Q: The target is the exodeoxyribonuclease 7 small subunit from Ignavibacteria: MTKVKSTKSFEEKLKRLEQISELLESGDVQLEESISLFEEGIKLSKECLAILENAELKITKLKKEVSNKSNYEGDDE

The starting minibinder is: SDAAVFQAYLARISRLLFRDLREALEEGGSKDEIRRTLERIRSTAADFKDEFEGGGPEFRRYFAAVESYLQQHLDDVEALLAN

Backbone model:
Amino acid sequence: MTKVKSTKSFEEKLKRLEQISELLESGDVQLEESISLFEEGIKLSKECLAILENAELKITKLKKEVSNKSNYEGDDE
Amino acid sequence: SDAAVFQAYLARISRLLFRDLREALEEGGSKDEIRRTLERIRSTAADFKDEFEGGGPEFRRYFAAVESYLQQHLDDVEALLAN
Repeated sequence: MTKVKSTKSFEEKLKRLEQISELLESGDVQLEESISLFEEGIKLSKECLAILENAELKITKLKKEVSNKSNYEGDDE
Repeated sequence: SDAAVFQAYLARISRLLFRDLREALEEGGSKDEIRRTLERIRSTAADFKDEFEGGGPEFRRYFAAVESYLQQHLDDVEALLAN
């Protein structure tokens, strides 16, 4: 399956998530905009999770391969 | 007021979701650490749910929409933990 290109980088998504959190905490945003910002935040968070899930899956496979090789070294002492 | 309660809910939930949970996931936090953050989110949502049950229909609709998005996201994170 071909990797889907993101319109924003992972770092840009994280920055936007922080901005959304700050805006919602400020209380300066109107109610309907608050809901829209939260919806955007959830969407961005899901996108970040998908990126982390792919990276974590690859990292987990690498960790298992490295751990297995270490275990197969046969150190008992 | 309903609006103030809803704003406090959004602020608290967004902090937990968009910052605390994100940091735990990004730093490679333990499954226990991530699970504790999810429990905080669920507990916070439950606390505010009680306050909104007495609110007007408009604010109950707003809460329902946010809860729907929240539950989707929590399900995704839990699927990651079940891995």

A: None of these binders has been made or tested; all structures and outcomes are computed.

Q: Binder Arg15 forms a salt bridge with target Glu25. Claim: p.Arg15Glu makes a better binder. Agree or disagree?

A: Disagree; it is predicted to bind worse. Its placement is uncertain, but an acid facing Glu25 probably turns attraction into repulsion.

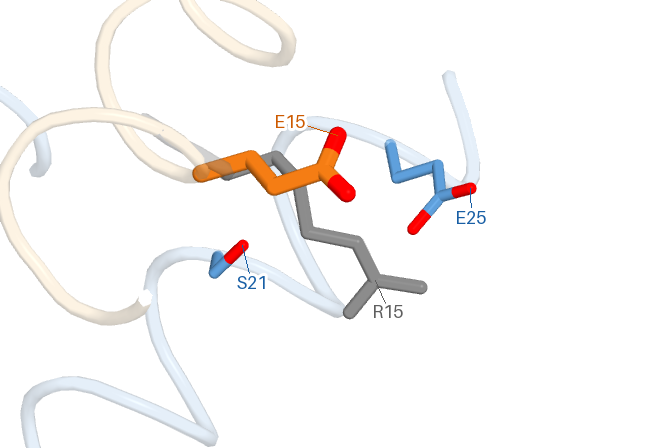
The p.Arg15Glu change, old side chain gray and new orange, with target Ser21 and Glu25 in blue. Dashes in these pictures mark polar contacts in a single prediction; some don't hold up in repeat predictions, and the text doesn't count them.

Q: Binder Tyr62 rests against target Ile35. Is it correct that p.Tyr62Gln outperforms the starting design?

A: Correct, by prediction, and it becomes the current lead. Glutamine only grazes Ile35. Binder Ala11 gains target Leu24, while binder Arg22 loses its salt bridge to target Glu18. These contacts don't explain the improvement.

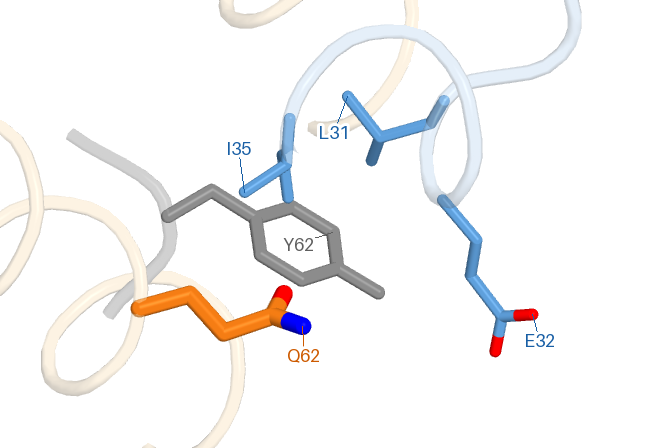
The p.Tyr62Gln change with target Leu31, Glu32 and Ile35.

Q: Binder Ser14 sits against target Phe38. What's the verdict on p.Ser14Asp?

A: Unfavorable: much weaker predicted binding. No reliable arrangement emerges, though burying a charge beside an aromatic ring is probably costly.

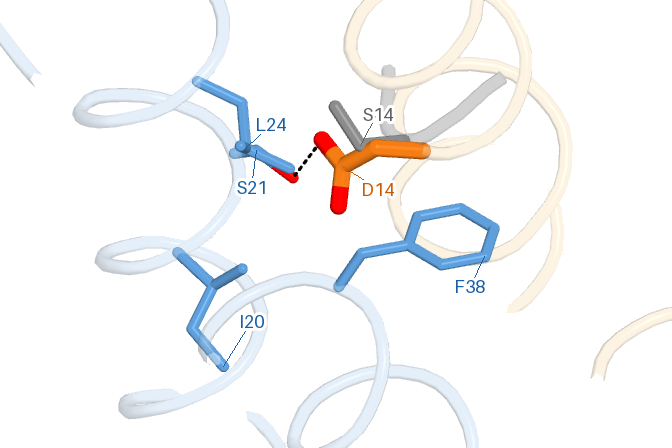
The p.Ser14Asp change with target Ile20, Ser21, Leu24 and Phe38.

Q: Binder Leu80, in the third helix, touches target Glu53. Will the target be bound less tightly after p.Leu80Tyr?

A: No, more tightly in the prediction, so the change is kept. Tyrosine contacts target Leu49, Leu52 and Glu53 and hydrogen-bonds to Glu56. Covering those leucines likely helps.

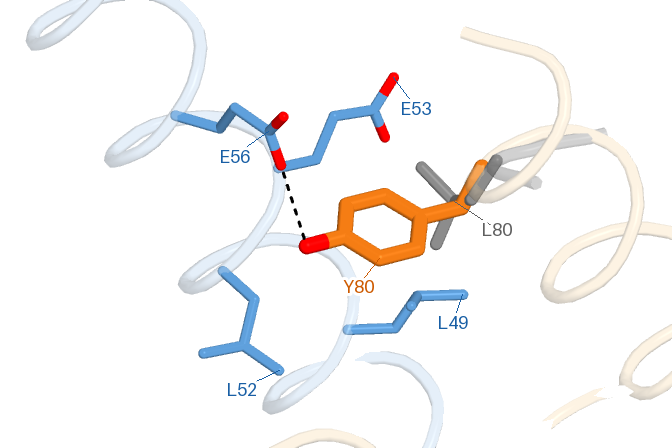
The p.Leu80Tyr change with target Leu49, Leu52, Glu53 and Glu56.

Q: Binder Phe6, in the first helix, covers target Leu31 and Ile35. Is p.Phe6Asn beneficial, detrimental or neutral?

A: Detrimental, with a large predicted loss. Asparagine keeps only Leu31, and distant binder Tyr80 also loses contacts. A small polar group seems a poor cover for this hydrophobic patch.

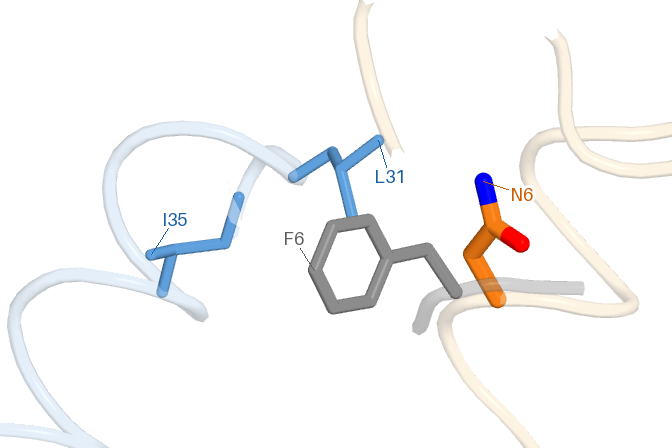
The p.Phe6Asn change with target Leu31 and Ile35.

Q: Binder Tyr69 lies against target Glu39, Ile42 and Lys46. Claim: p.Tyr69Asn binds better than the current lead. Agree or disagree?

A: Disagree; predicted binding is about equal, so tyrosine stays. Asparagine gives up that packing, and binder Asp76 loses its salt bridge to Lys46. A new hydrogen bond from asparagine to Lys46 may compensate.

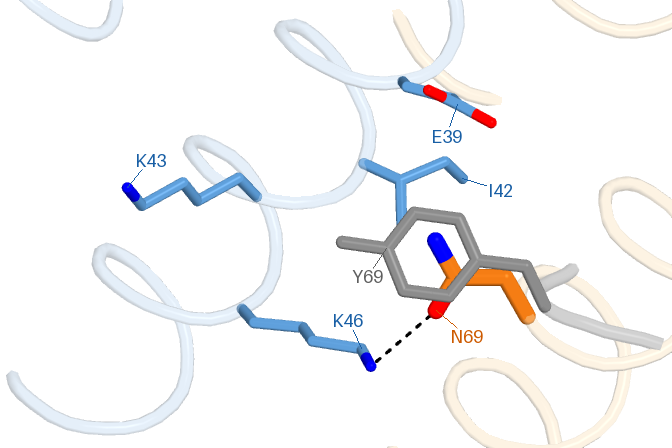
The p.Tyr69Asn change with target Glu39, Ile42 and Lys46.

Q: Binder Leu70 just brushes target Ile42. Is it correct that p.Leu70Arg outperforms the current lead?

A: Incorrect; it is predicted to underperform. Arginine also only skims Ile42, while binder Ser14, Phe59 and Tyr69 lose contacts. A long, charged side chain may disturb this nonpolar neighborhood.

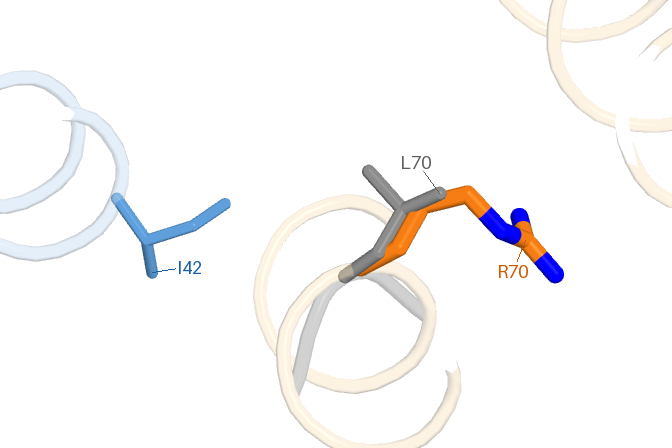
The p.Leu70Arg change with target Ile42.

Q: Binder Tyr80 meets target Leu49, Leu52, Glu53 and Glu56. What's the verdict on p.Tyr80Lys?

A: Unfavorable: weaker predicted binding. Lysine forms a salt bridge with Glu53 but loses the leucines and the Glu56 hydrogen bond. The charge pair apparently cannot replace the ring's packing.

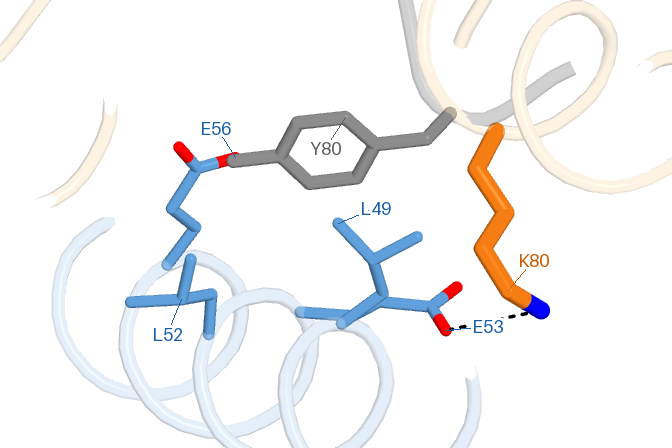
The p.Tyr80Lys change with target Leu49, Leu52, Glu53 and Glu56.

Q: Binder Phe59 touches target Leu31. Will the target be held less tightly after p.Phe59Tyr?

A: No, about equally tightly as modelled, and phenylalanine stays. The ring still meets Leu31, and the added hydroxyl seems to contribute little.

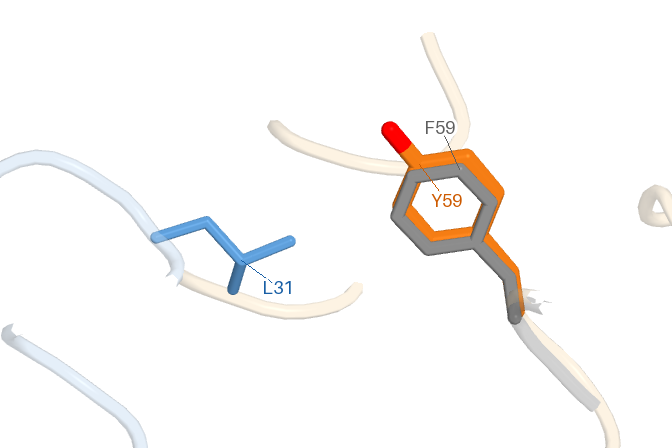
The p.Phe59Tyr change with target Leu31.

Q: Binder Tyr80 hydrogen-bonds to target Glu56 alongside its ring contacts. Choose a label for p.Tyr80Phe: beneficial, detrimental or neutral.

A: Neutral by prediction, so tyrosine remains. Phenylalanine loses the bond but keeps target Leu49, Leu52 and Glu53. Together with the leucine and lysine results, this suggests the ring matters most.

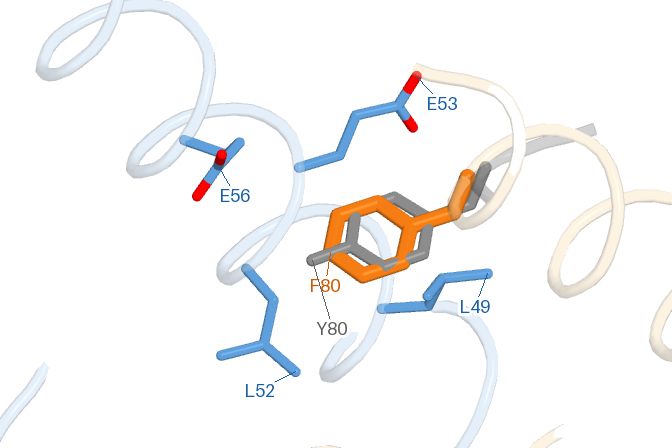
The p.Tyr80Phe change with target Leu49, Leu52, Glu53 and Glu56.

Q: Binder Leu10 nestles against target Ser34, Ile35 and Phe38. Claim: p.Leu10Phe improves on the current lead. Agree or disagree?

A: Disagree; computed binding is worse. Phenylalanine keeps those partners and adds target Leu24, but binder Phe6, Gln7 and Ser14 lose contacts. The larger ring probably crowds its neighbors.

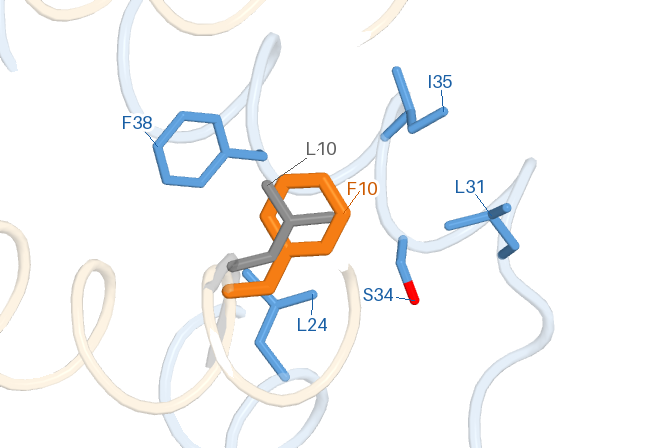
The p.Leu10Phe change with target Leu24, Ser34, Ile35 and Phe38.

Q: Binder Val77 scarcely reaches target Leu49. Is it correct that p.Val77Lys outperforms the current lead?

A: Incorrect; it is predicted to fall far short. Lysine presses against Leu49, but the binder shifts, and its Ser14 and Phe18 lose target Phe38. Accommodating the long, charged chain may unseat the central packing.

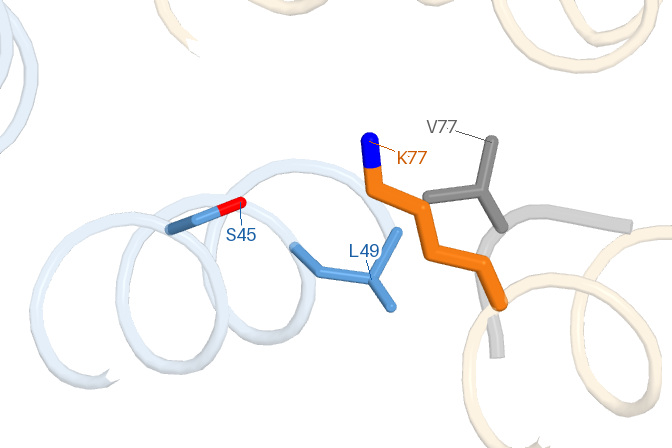
The p.Val77Lys change with target Ser45 and Leu49.

Q: Binder Ser14 touches target Phe38 in the current lead. What's the verdict on p.Ser14Tyr?

A: Unfavorable: much weaker modelled binding. Tyrosine reaches target Leu17, Ile20, Ser21, Leu24, Phe38 and Gly41, and hydrogen-bonds to Leu17's backbone. However, binder Phe18 loses target Ile20, Phe38 and Gly41, apparently displaced. Given the aspartate result too, this position seems to need something small and uncharged.

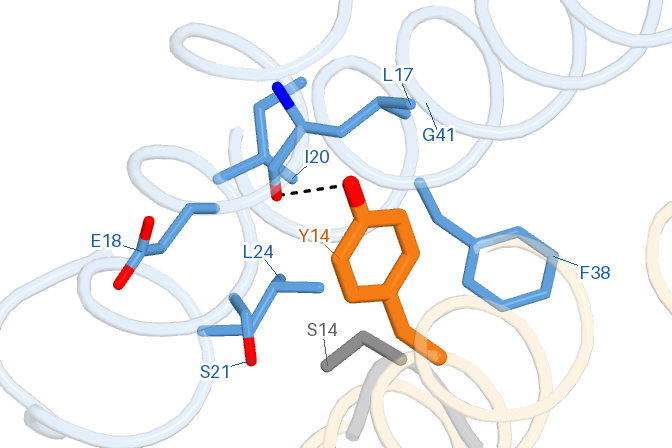
The p.Ser14Tyr change with target Leu17, Ile20, Phe38 and Gly41.

Q: Binder Phe18 sits among target Leu17, Ile20, Phe38, Gly41 and Ile42. Will binding be less tight after p.Phe18Leu?

A: Yes, it is expected to loosen. Leucine retains Leu17, Ile20 and Gly41 but loses Phe38 and Ile42. It probably underfills the hollow left by glycine's lack of a side chain.

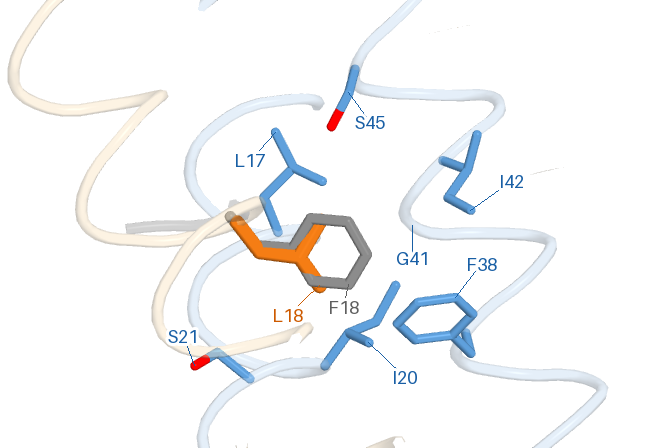
The p.Phe18Leu change with target Leu17, Ile20, Phe38, Gly41 and Ile42.

Q: Binder Leu10 contacts target Ser34, Ile35 and Phe38. Is p.Leu10Ala beneficial, detrimental or neutral?

A: Detrimental, as predicted here. Alanine touches target Leu24 and Phe38 but loses Ser34 and Ile35. With phenylalanine also worse, leucine's intermediate size seems to fit best.

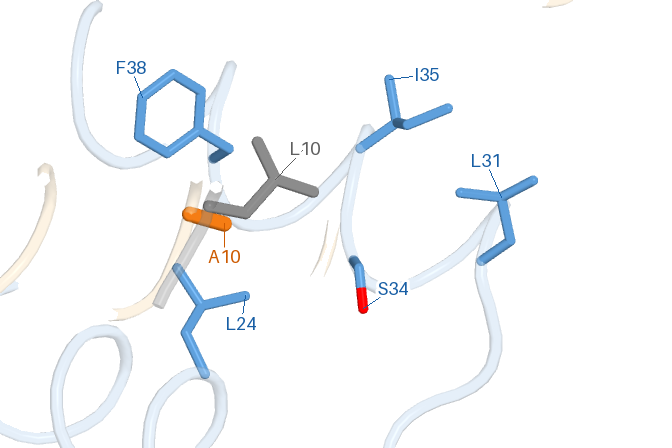
The p.Leu10Ala change with target Leu24, Ser34, Ile35 and Phe38.

Q: Binder Glu26, in the first helix, grazes target Leu14. Claim: p.Glu26Tyr binds better than the current lead. Agree or disagree?

A: Agree; predicted binding improves, and the change is carried forward. Tyrosine lies against target Phe10, Leu14, Cys48 and Leu52 and hydrogen-bonds to Leu49's backbone. The ring likely fills a hydrophobic patch that glutamate suits poorly.

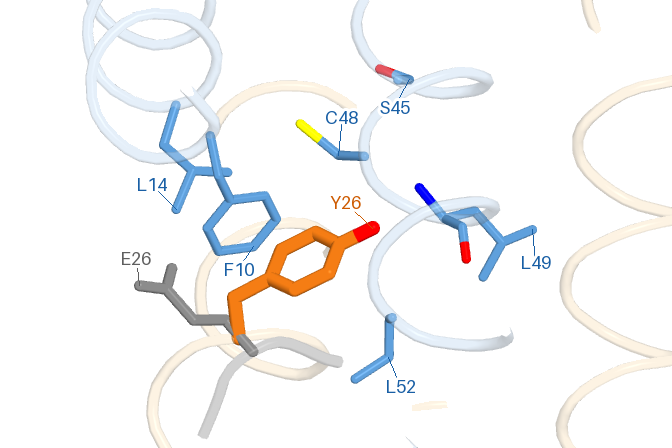
The p.Glu26Tyr change with target Phe10, Leu14, Cys48, Leu49 and Leu52.

Q: Binder Leu70 still only brushes target Ile42. Is it correct that p.Leu70Ile outperforms the current lead?

A: Incorrect; predicted performance is on par, so leucine stays. Isoleucine meets target Phe38, and nearby contacts reshuffle. Unlike arginine, it preserves size and nonpolar character, which may be enough.

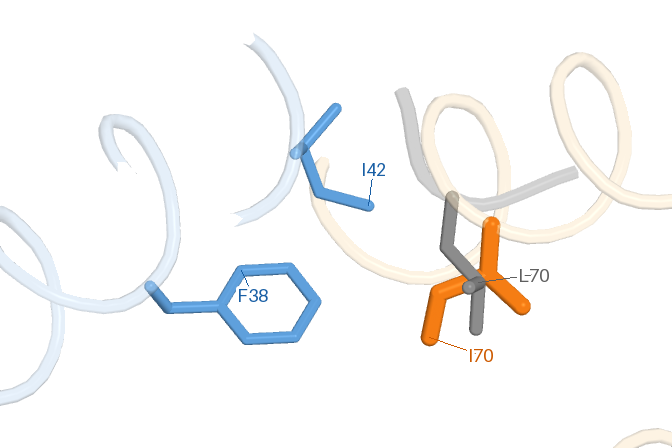
The p.Leu70Ile change with target Phe38 and Ile42.

Q: Binder His73 rests on target Ser45, Lys46 and Leu49. What's the verdict on p.His73Tyr?

A: Indifferent: no real predicted change, so histidine stays. Tyrosine adds target Ile42, but binder Tyr69 and Asp76 lose their hold on target Lys46. The gain and losses may cancel.

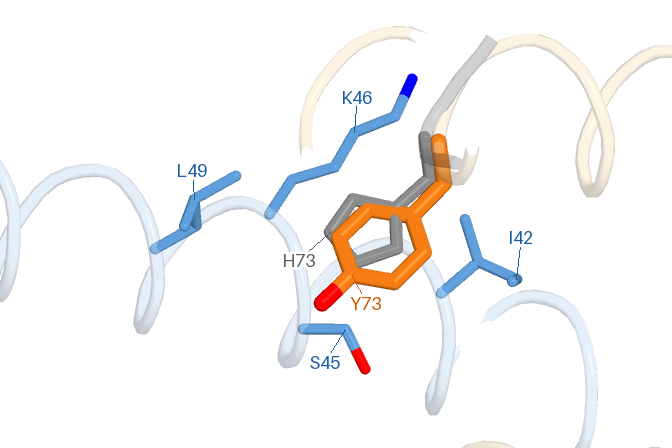
The p.His73Tyr change with target Ile42, Ser45, Lys46 and Leu49.

Q: Which design is best overall?

A: The one carrying p.Glu26Tyr/p.Tyr62Gln/p.Leu80Tyr. It is predicted to bind far better than the start, with a confidently modelled interface.

Its sequence is: SDAAVFQAYLARISRLLFRDLREALYEGGSKDEIRRTLERIRSTAADFKDEFEGGGPEFRRQFAAVESYLQQHLDDVEAYLAN

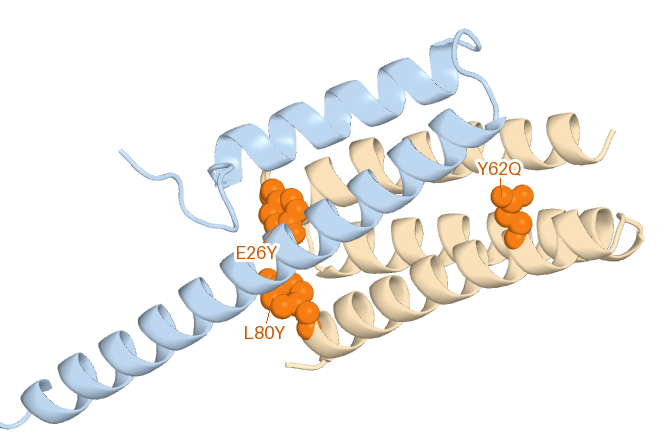
The whole final complex, target pale blue and binder pale orange, with side chains that differ from the start as orange spheres.

Q: What does this target want from a binder?

A: The predictions favor a fitted hydrophobic face along the binder's first and third helices. At one end, binder Phe6 covers target Leu31 and Ile35. In the middle, around target Phe38, they favor medium-sized Leu10, small uncharged Ser14 and aromatic Phe18 on the binder. At the other end, rings at binder positions 26 and 80 extend coverage over target Phe10, Leu14, Leu49 and Leu52. Binder Arg15 supplies a positive partner for target Glu25.

Binder position 62 favors glutamine over tyrosine for unclear reasons, while positions 59, 69 and 73 tolerate the replacements tried. The predictions disfavor acids at binder positions 14 and 15, positive charges at 70, 77 and 80, shrinking the side chains at 6, 10 and 18, and bulky rings at 10 and 14, where new contacts seem to come at the expense of their neighbors' packing.